# Refining a minibinder against a Flavobacterium DUF4268 protein

The target is a DUF4268 domain-containing protein from Flavobacterium, and the sequence here may cover just one domain.

Target sequence: MNFSFEKPNHTFIRYETIENIEIYNQFLNWLKGEFDLYLMEESDSLKVYFPNGLFSVTLFSDNEKDLVIEIKIIGKTVKTANQMVLRIDTLYNHLHKVFYK

The starting design is a 94-residue minibinder: SDDDDVTVEVVGNNIVFTYRDAKVPVPKSIFLDALEERKFKQVVAPLSDGDSLIIIILPLEADDDKDTAPPAMVVVSKKTNGKTKLLAVWWLKV

The predicted pose of the binder on its target:
């Protein structure tokens, strides 16, 4: 039996700022609701495993003003990765419309 | 970073993950069992510094891509004091 391990082909990494921990927790809650049918792992980051990829949201730093988060999306194909990028971007943009004006 | 790189190689009946100075052999049978059972498998290996290496074998949904469908995603993380850091991801093809 021949085992072959291949690296992911399509990775998107995005760094964003979120004003405070309450808004960050709300973003995580929205992600968990949007993707509630998938396997999730939550510790110091949220990881969501979907059929042909995964994404993670990690809190990077907590400075005096803002939180910096990393949103990392890994897909087997560019189509899968792009579809997930769009879904996450939609939620992130909605977060900004709701909480930052 | 170079310190956080994980490599994987096939050595006989084992899949060997190398992280820093640690080599973690995982029997091929665990991968085959995950694929046959279509069930998530987790292997936890203690490291010399008290951390743990966590190896997840996640069977992918069988897709009719005709030629090849990668049968699993393999995810390696390090656990330090209850916190988990993603180190590497591979698509496993058998």
């Amino acid at each position: 039996m021949n085992f072959s391990f291949e690296k992911p082909n399509h990775t998107f990494i995005r760094y964003e700022t979120i004003e405070n921990i309450e808004i960050y927790n709300q973003f995580l809650n929205w992600l968990k609701g949007e993707f509630d049918l998938y396997l999730m792992e939550e510790s110091d980051s949220l990881k969501v495993y979907f059929p042909n990829g995964l994404f993670s949201v990690t809190l990077f730093s907590d400075n005096e003003k803002d939180l910096v988060i990393e949103i990392k999306i890994i897909g087997k194909t560019v189509k899968t990765a792009n579809q997930m990028v769009l879904r996450i971007d939609t939620l992130y943009n909605h977060l900004h419309k709701v909480f930052y004006k | 970073s170079d310190d956080d790189d994980v490599t994987v190689e096939v050595v006989g009946n084992n899949i060997v993950f190398t992280y820093r100075d640690a080599k973690v052999p995982v029997p091929k049978s665990i991968f085959l069992d995950a694929l046959e059972e279509r069930k998530f498998k987790q292997v936890v290996a203690p490291l010399s510094d008290g951390d743990s290496l966590i190896i997840i074998i996640l069977p992918l949904e069988a897709d009719d891509d005709k030629d090849t469908a990668p049968p699993a995603m393999v995810v390696v993380s390090k656990k330090t004091n209850g916190k988990t850091k993603l180190l590497a991801v591979w698509w496993l093809k058998v």

The site includes the target's N-terminal stretch, where F3 and F5 offer aromatic rings and S4 and E6 pair with the backbone of binder strand 7. It continues across target Y49 and L54 to the target lysines K47, K72 and K76.

All structures and binding effects below are computed, with nothing measured at the bench. Every swap is made in the binder, and each design is built from and compared with the best design so far.

## 1. I15V and L92R

Together, I15V and L92R are predicted to impair binding. Binder I15 in strand 2 and L92 in strand 7 both rest against target F3 and F5, whereas the variant cannot be placed reliably. A charged arginine probably suits those rings poorly, but neither swap is isolated.

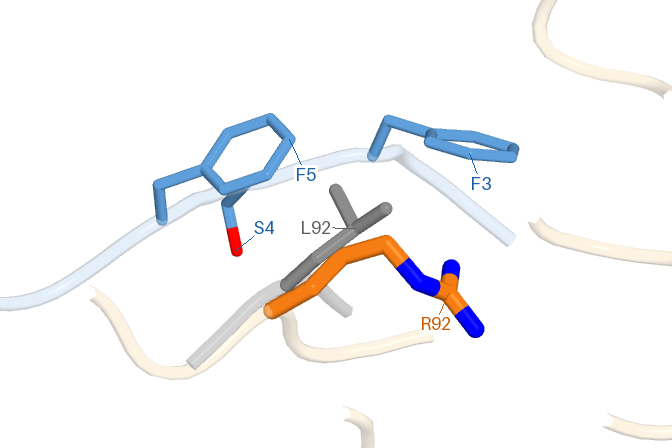
L92R near target F3, S4 and F5, with the old side chain gray, the new one orange and target residues blue. Throughout, dashed lines are the polar contacts of just the one model drawn; the text follows the consensus of the predictions, so the two can differ.

## 2. V8P and K93H

The V8P and K93H pair is predicted to be neutral. In strand 1, proline touches target F5 as valine did. In strand 7, histidine keeps the backbone hydrogen bond to target S4, which needs no particular side chain, and adds a hydrogen bond to target E6. Binder V75 gains target Y49, while binder F31 loses target F5. Neither swap is kept.

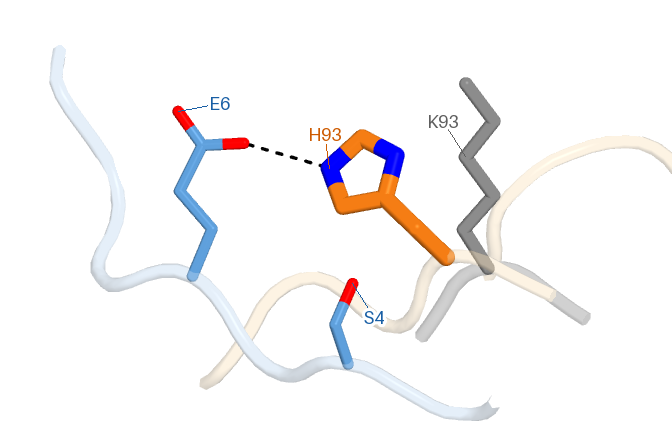
K93H beside target S4 and E6.

## 3. W91Q

With W91Q, predicted affinity decreases. Binder W91, in strand 7, pairs its backbone with target E6 and lays its side chain against target P8, N52 and K76. The variant's pose is uncertain. Glutamine could make the same backbone bond, so losing the broad ring is the likelier cause.

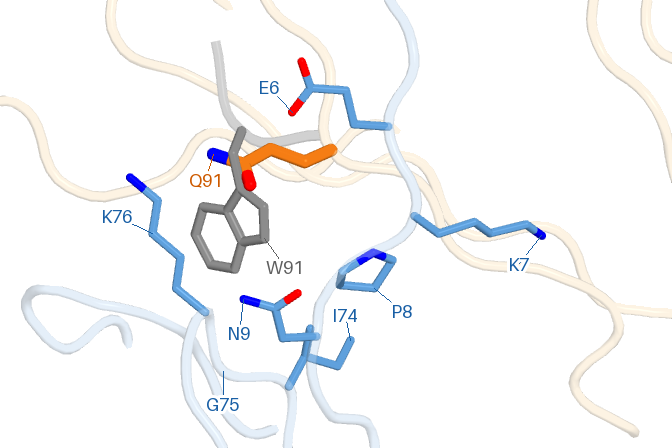
W91Q among target E6, P8 and K76.

## 4. L32I and M73Y

Combining L32I with M73Y is predicted to be deleterious. Binder L32 in helix 1 contacts target M1 and F3, and binder M73 in strand 6 lies against target Y49, G53 and L54. No dependable complex emerges afterward. Both replacements change shape, and either could spoil the fit.

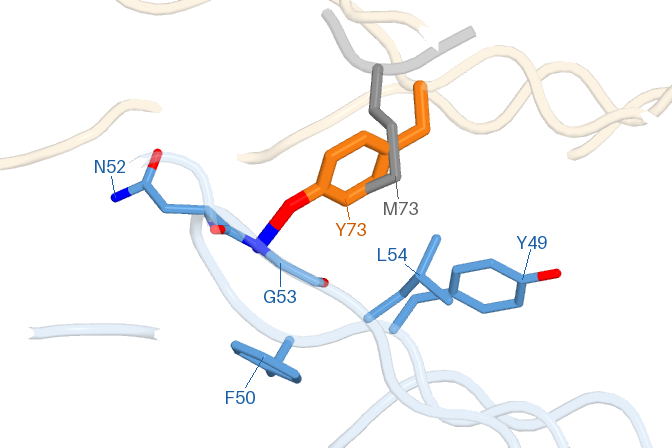
M73Y next to target Y49, G53 and L54.

## 5. V8F, W91L and L92D

Predicted affinity decreases sharply with V8F, W91L and L92D. The original residues cover target F3, F5 and P8, among others, and the new contacts are unresolved. Aspartate beside aromatic rings, loss of the tryptophan and crowding by phenylalanine could each contribute.

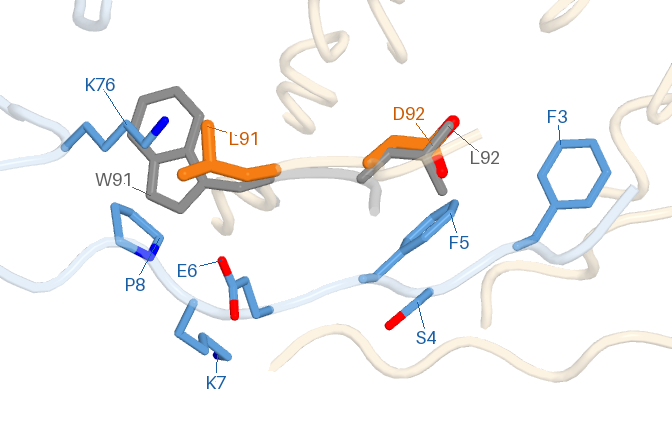
W91L and L92D along target F3 through P8, with target K76.

## 6. V6I, I15L and L92D

V6I, I15L and L92D are predicted to impair binding severely. Binder V6, in a loop, only grazes target K7, while binder I15 and L92 meet target F3 and F5. The model finds no convincing arrangement for the variant. Both designs containing L92D fare very badly, suggesting a cost for burying its charge, though other swaps accompany it each time.

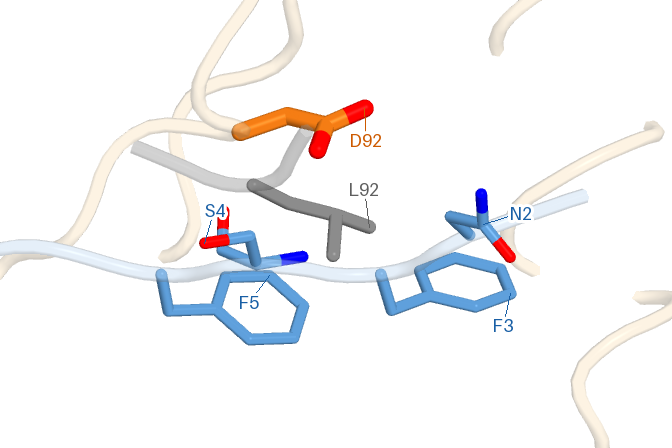
L92D beside target N2, F3, S4 and F5.

## 7. A69V, L86Y and A88S

The set A69V, L86Y and A88S is predicted to be deleterious. Binder A69, in a loop, brushes target K76, and binder L86 and A88 in strand 7 brush target K47 and K7, respectively. The variant has no trustworthy pose, and such light contacts do not explain the loss.

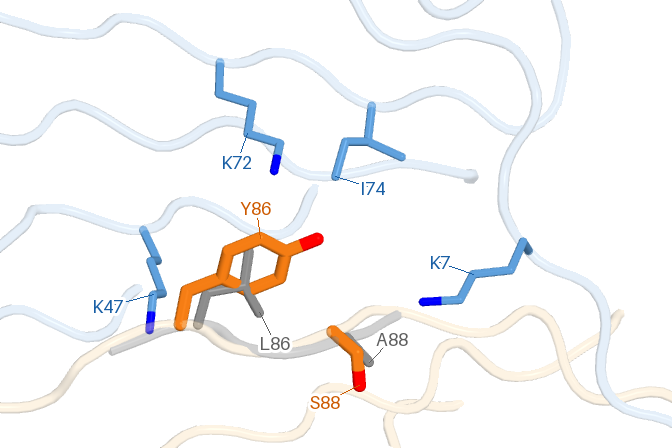
L86Y and A88S with target K7, K47, K72 and I74.

## 8. V74A, L92R and K93I

After V74A, L92R and K93I, predicted affinity decreases. Binder V74 in strand 6 joins binder L92 against target F5, and binder K93 pairs with target S4. The new geometry is uncertain, but shrinking one hydrophobic side chain and charging another may leave target F5 poorly covered.

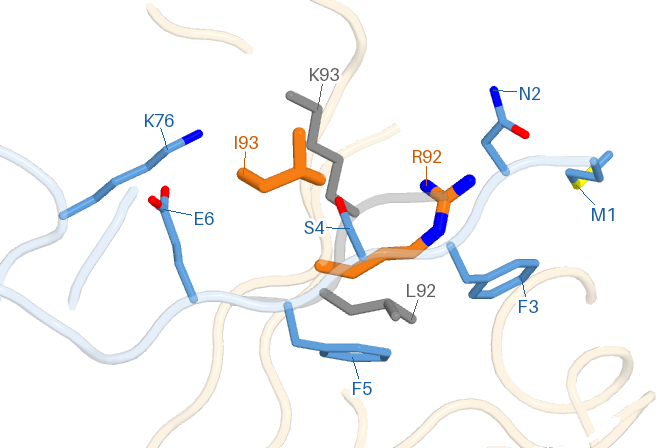
L92R and K93I along target M1 through E6.

## 9. W91T

W91T is predicted to impair binding. Threonine cannot be positioned with confidence where tryptophan reached target P8, N52 and K76. It generally suits strands, so, as with glutamine, the missing ring surface seems the better explanation.

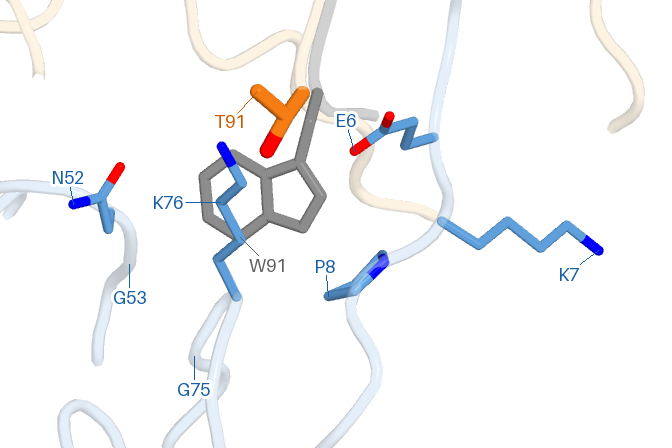
W91T near target E6, P8, N52 and K76.

## 10. V89Y and W90T

Making V89Y and W90T together is predicted to be deleterious. In strand 7, binder V89 touches target P8 and L54, and binder W90 lies along target F5, E6 and K7. The variant's placement is unclear. Tyrosine may be too bulky, threonine too small, or both.

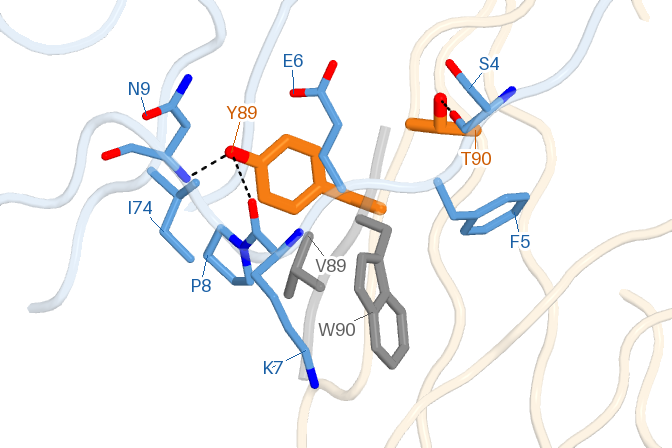
V89Y and W90T beside target F5, E6, K7 and P8.

## 11. I15Q

Predicted affinity decreases with I15Q. Isoleucine offers target F3 and F5 a nonpolar surface, while glutamine yields no reliable complex. Its amide would probably lack hydrogen-bond partners against those rings. The starting design remains the best design so far.

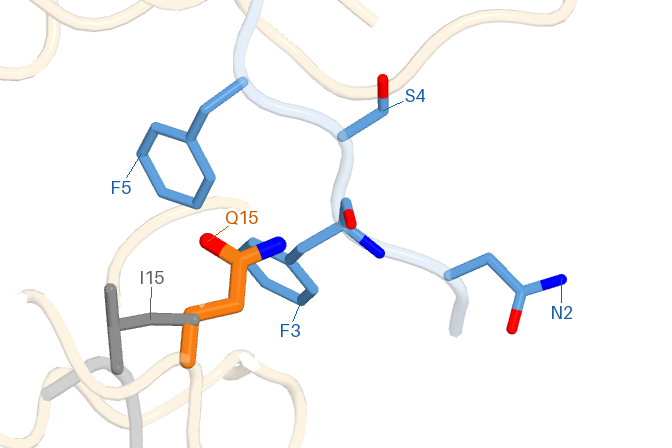
I15Q laid onto the earlier design's pose, near target F3 and F5.

## 12. V8P, K66P and L86E

V8P, K66P and L86E are predicted to improve binding. Where leucine only skimmed target K47, binder E86 forms salt bridges with target K47 and K72. Binder P8 still touches target F5, and binder loop position 66 has no lasting contact before or after. Binder L60 and E61 also reach target N52, though binder T84 loses its bond to target D44. Charge pairing is a plausible cause, but is not tested alone. All three swaps are carried forward.

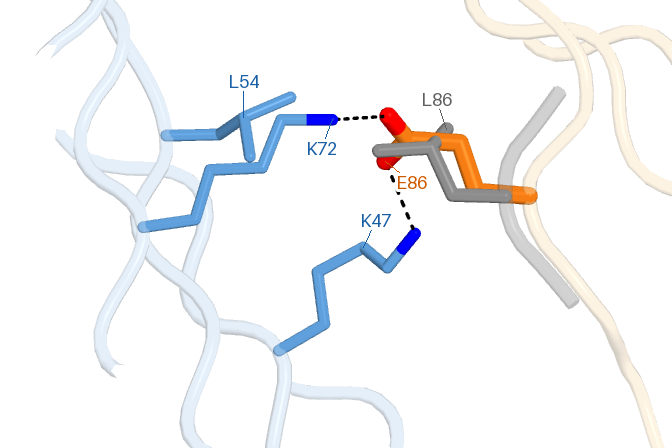
L86E with target K47, L54 and K72.

## 13. M73L

M73L is predicted to be strongly deleterious. Methionine sits against target G53 and L54, and with leucine the binder has no well-defined placement. Since leucine is also hydrophobic, shape probably matters: a flexible, unbranched chain may fit where leucine, and perhaps the earlier tyrosine, cannot. Methionine stays.

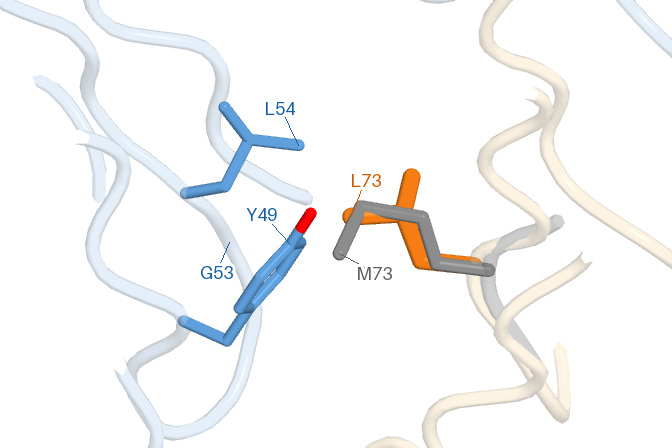
M73L next to target Y49, G53 and L54.

## 14. K39R and I56L

With K39R and I56L, predicted affinity increases. In strand 5, isoleucine hardly reached target E41 and Y49, whereas leucine settles against the Y49 ring. Binder loop position 39 makes no persistent contact either way. Binder V74 gains target F5, while binder A69 and P70 lose target K76. Closer hydrophobic packing may explain the gain, and both swaps are kept.

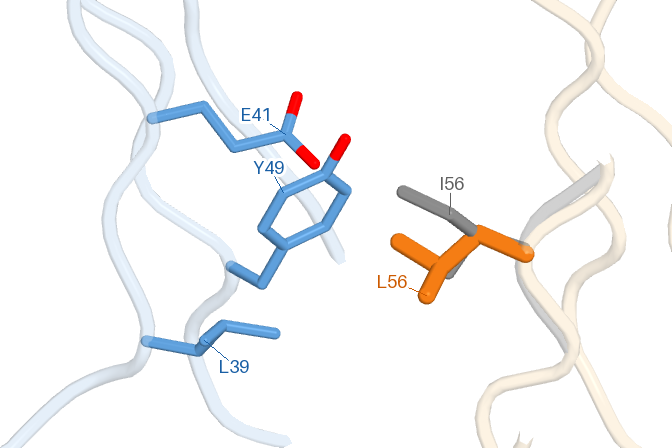
I56L near target L39, E41 and Y49.

## 15. I15V, D21G and F40Y

The combination of I15V, D21G and F40Y is predicted to be beneficial. Binder V15 retains target F3 and F5. In the binder's loops, Y40 touches target L39 as phenylalanine did, and position 21 stays off the interface. Binder V10 gains target F3 as binder V74 loses target F5, leaving no clear explanation. All three swaps are kept, and valine's acceptability here points toward L92R as the problem in design 1.

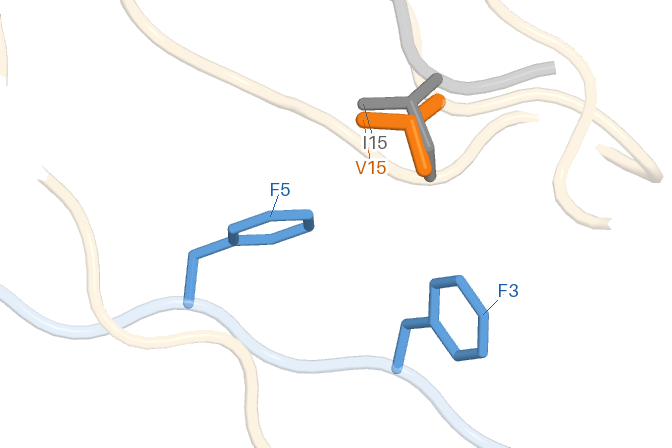
I15V beside target F3 and F5.

## 16. T68D and A72L

Predicted affinity increases with T68D and A72L. Neither binder position, in a loop and strand 6 respectively, holds a steady target contact before or after. Elsewhere, binder F17 and V74 gain target F5, and binder D64 forms a salt bridge with target K79. The effect may be indirect, through a shift in the binder's shape. Both swaps go forward.

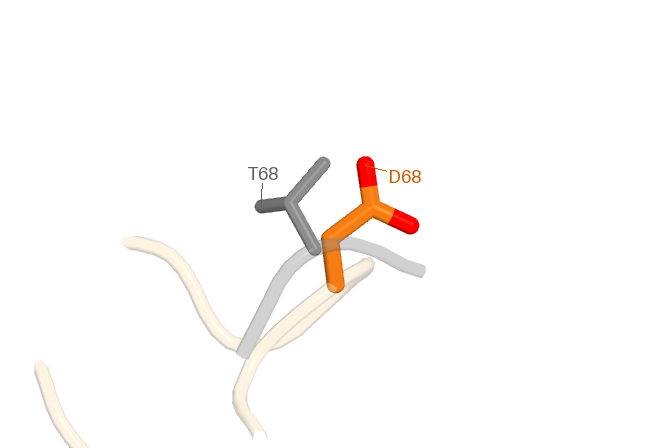
T68D, with no target residue close enough to be drawn.

## 17. A69D

A69D is predicted to improve binding. In the best design so far, this loop alanine rests against target K76. Aspartate makes a salt bridge with that lysine, and binder P70 adds a backbone hydrogen bond to it. These gains apparently outweigh losing the bridge to target K79 and bringing binder D68 near the like charge of target E6. The swap is kept.

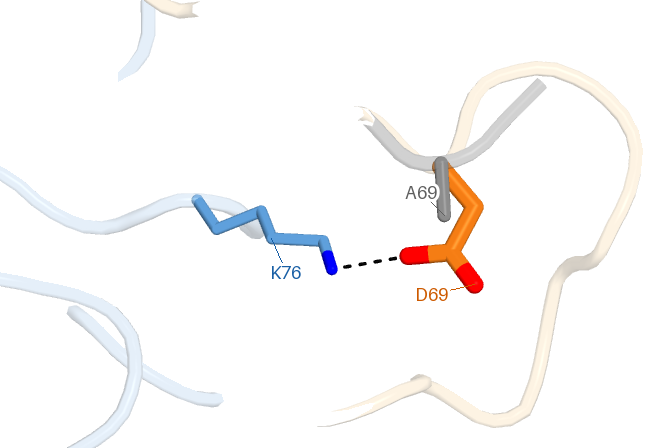
A69D beside target K76.

## The final design

Design 17 is the best overall, with a confidently modelled interface and predicted binding far better than at the start. It carries V8P, I15V, D21G, K39R, F40Y, I56L, K66P, T68D, A69D, A72L and L86E.

Final sequence: SDDDDVTPEVVGNNVVFTYRGAKVPVPKSIFLDALEERRYKQVVAPLSDGDSLIILILPLEADDDPDDDPPLMVVVSKKTNGKTKELAVWWLKV

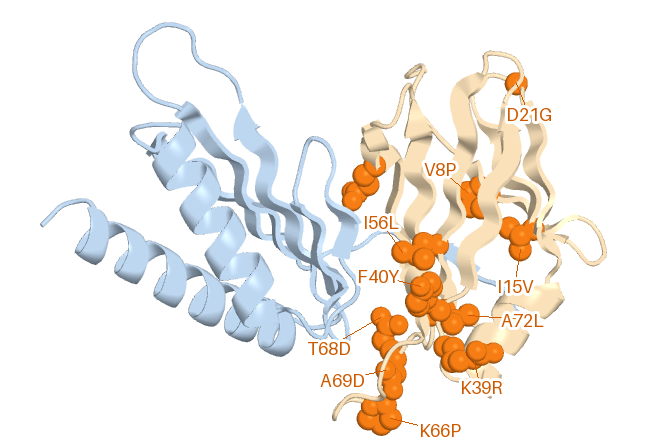
The final complex, with the target pale blue, the binder pale orange and side chains that differ from the start as orange spheres.

## What this target wants

The predictions favor a strand that pairs with target S4 and E6 through the backbone of binder residues 93 and 91. Around target F3 and F5, they favor nonpolar side chains, including isoleucine or valine at binder position 15 and leucine at 92. Binder W91 and M73 appear especially shape-dependent, calling for a broad ring and a flexible chain, respectively. Binder V89 and W90 are worth retaining, and binder L56 and L58 cover target Y49.

Near the target's lysines, the predictions favor acidic partners: binder D69 for target K76 and, with less direct evidence, binder E86 for target K47 and K72. They disfavor polar or charged groups against the target's phenylalanines, smaller replacements for binder W91, and even a seemingly conservative leucine in place of binder M73.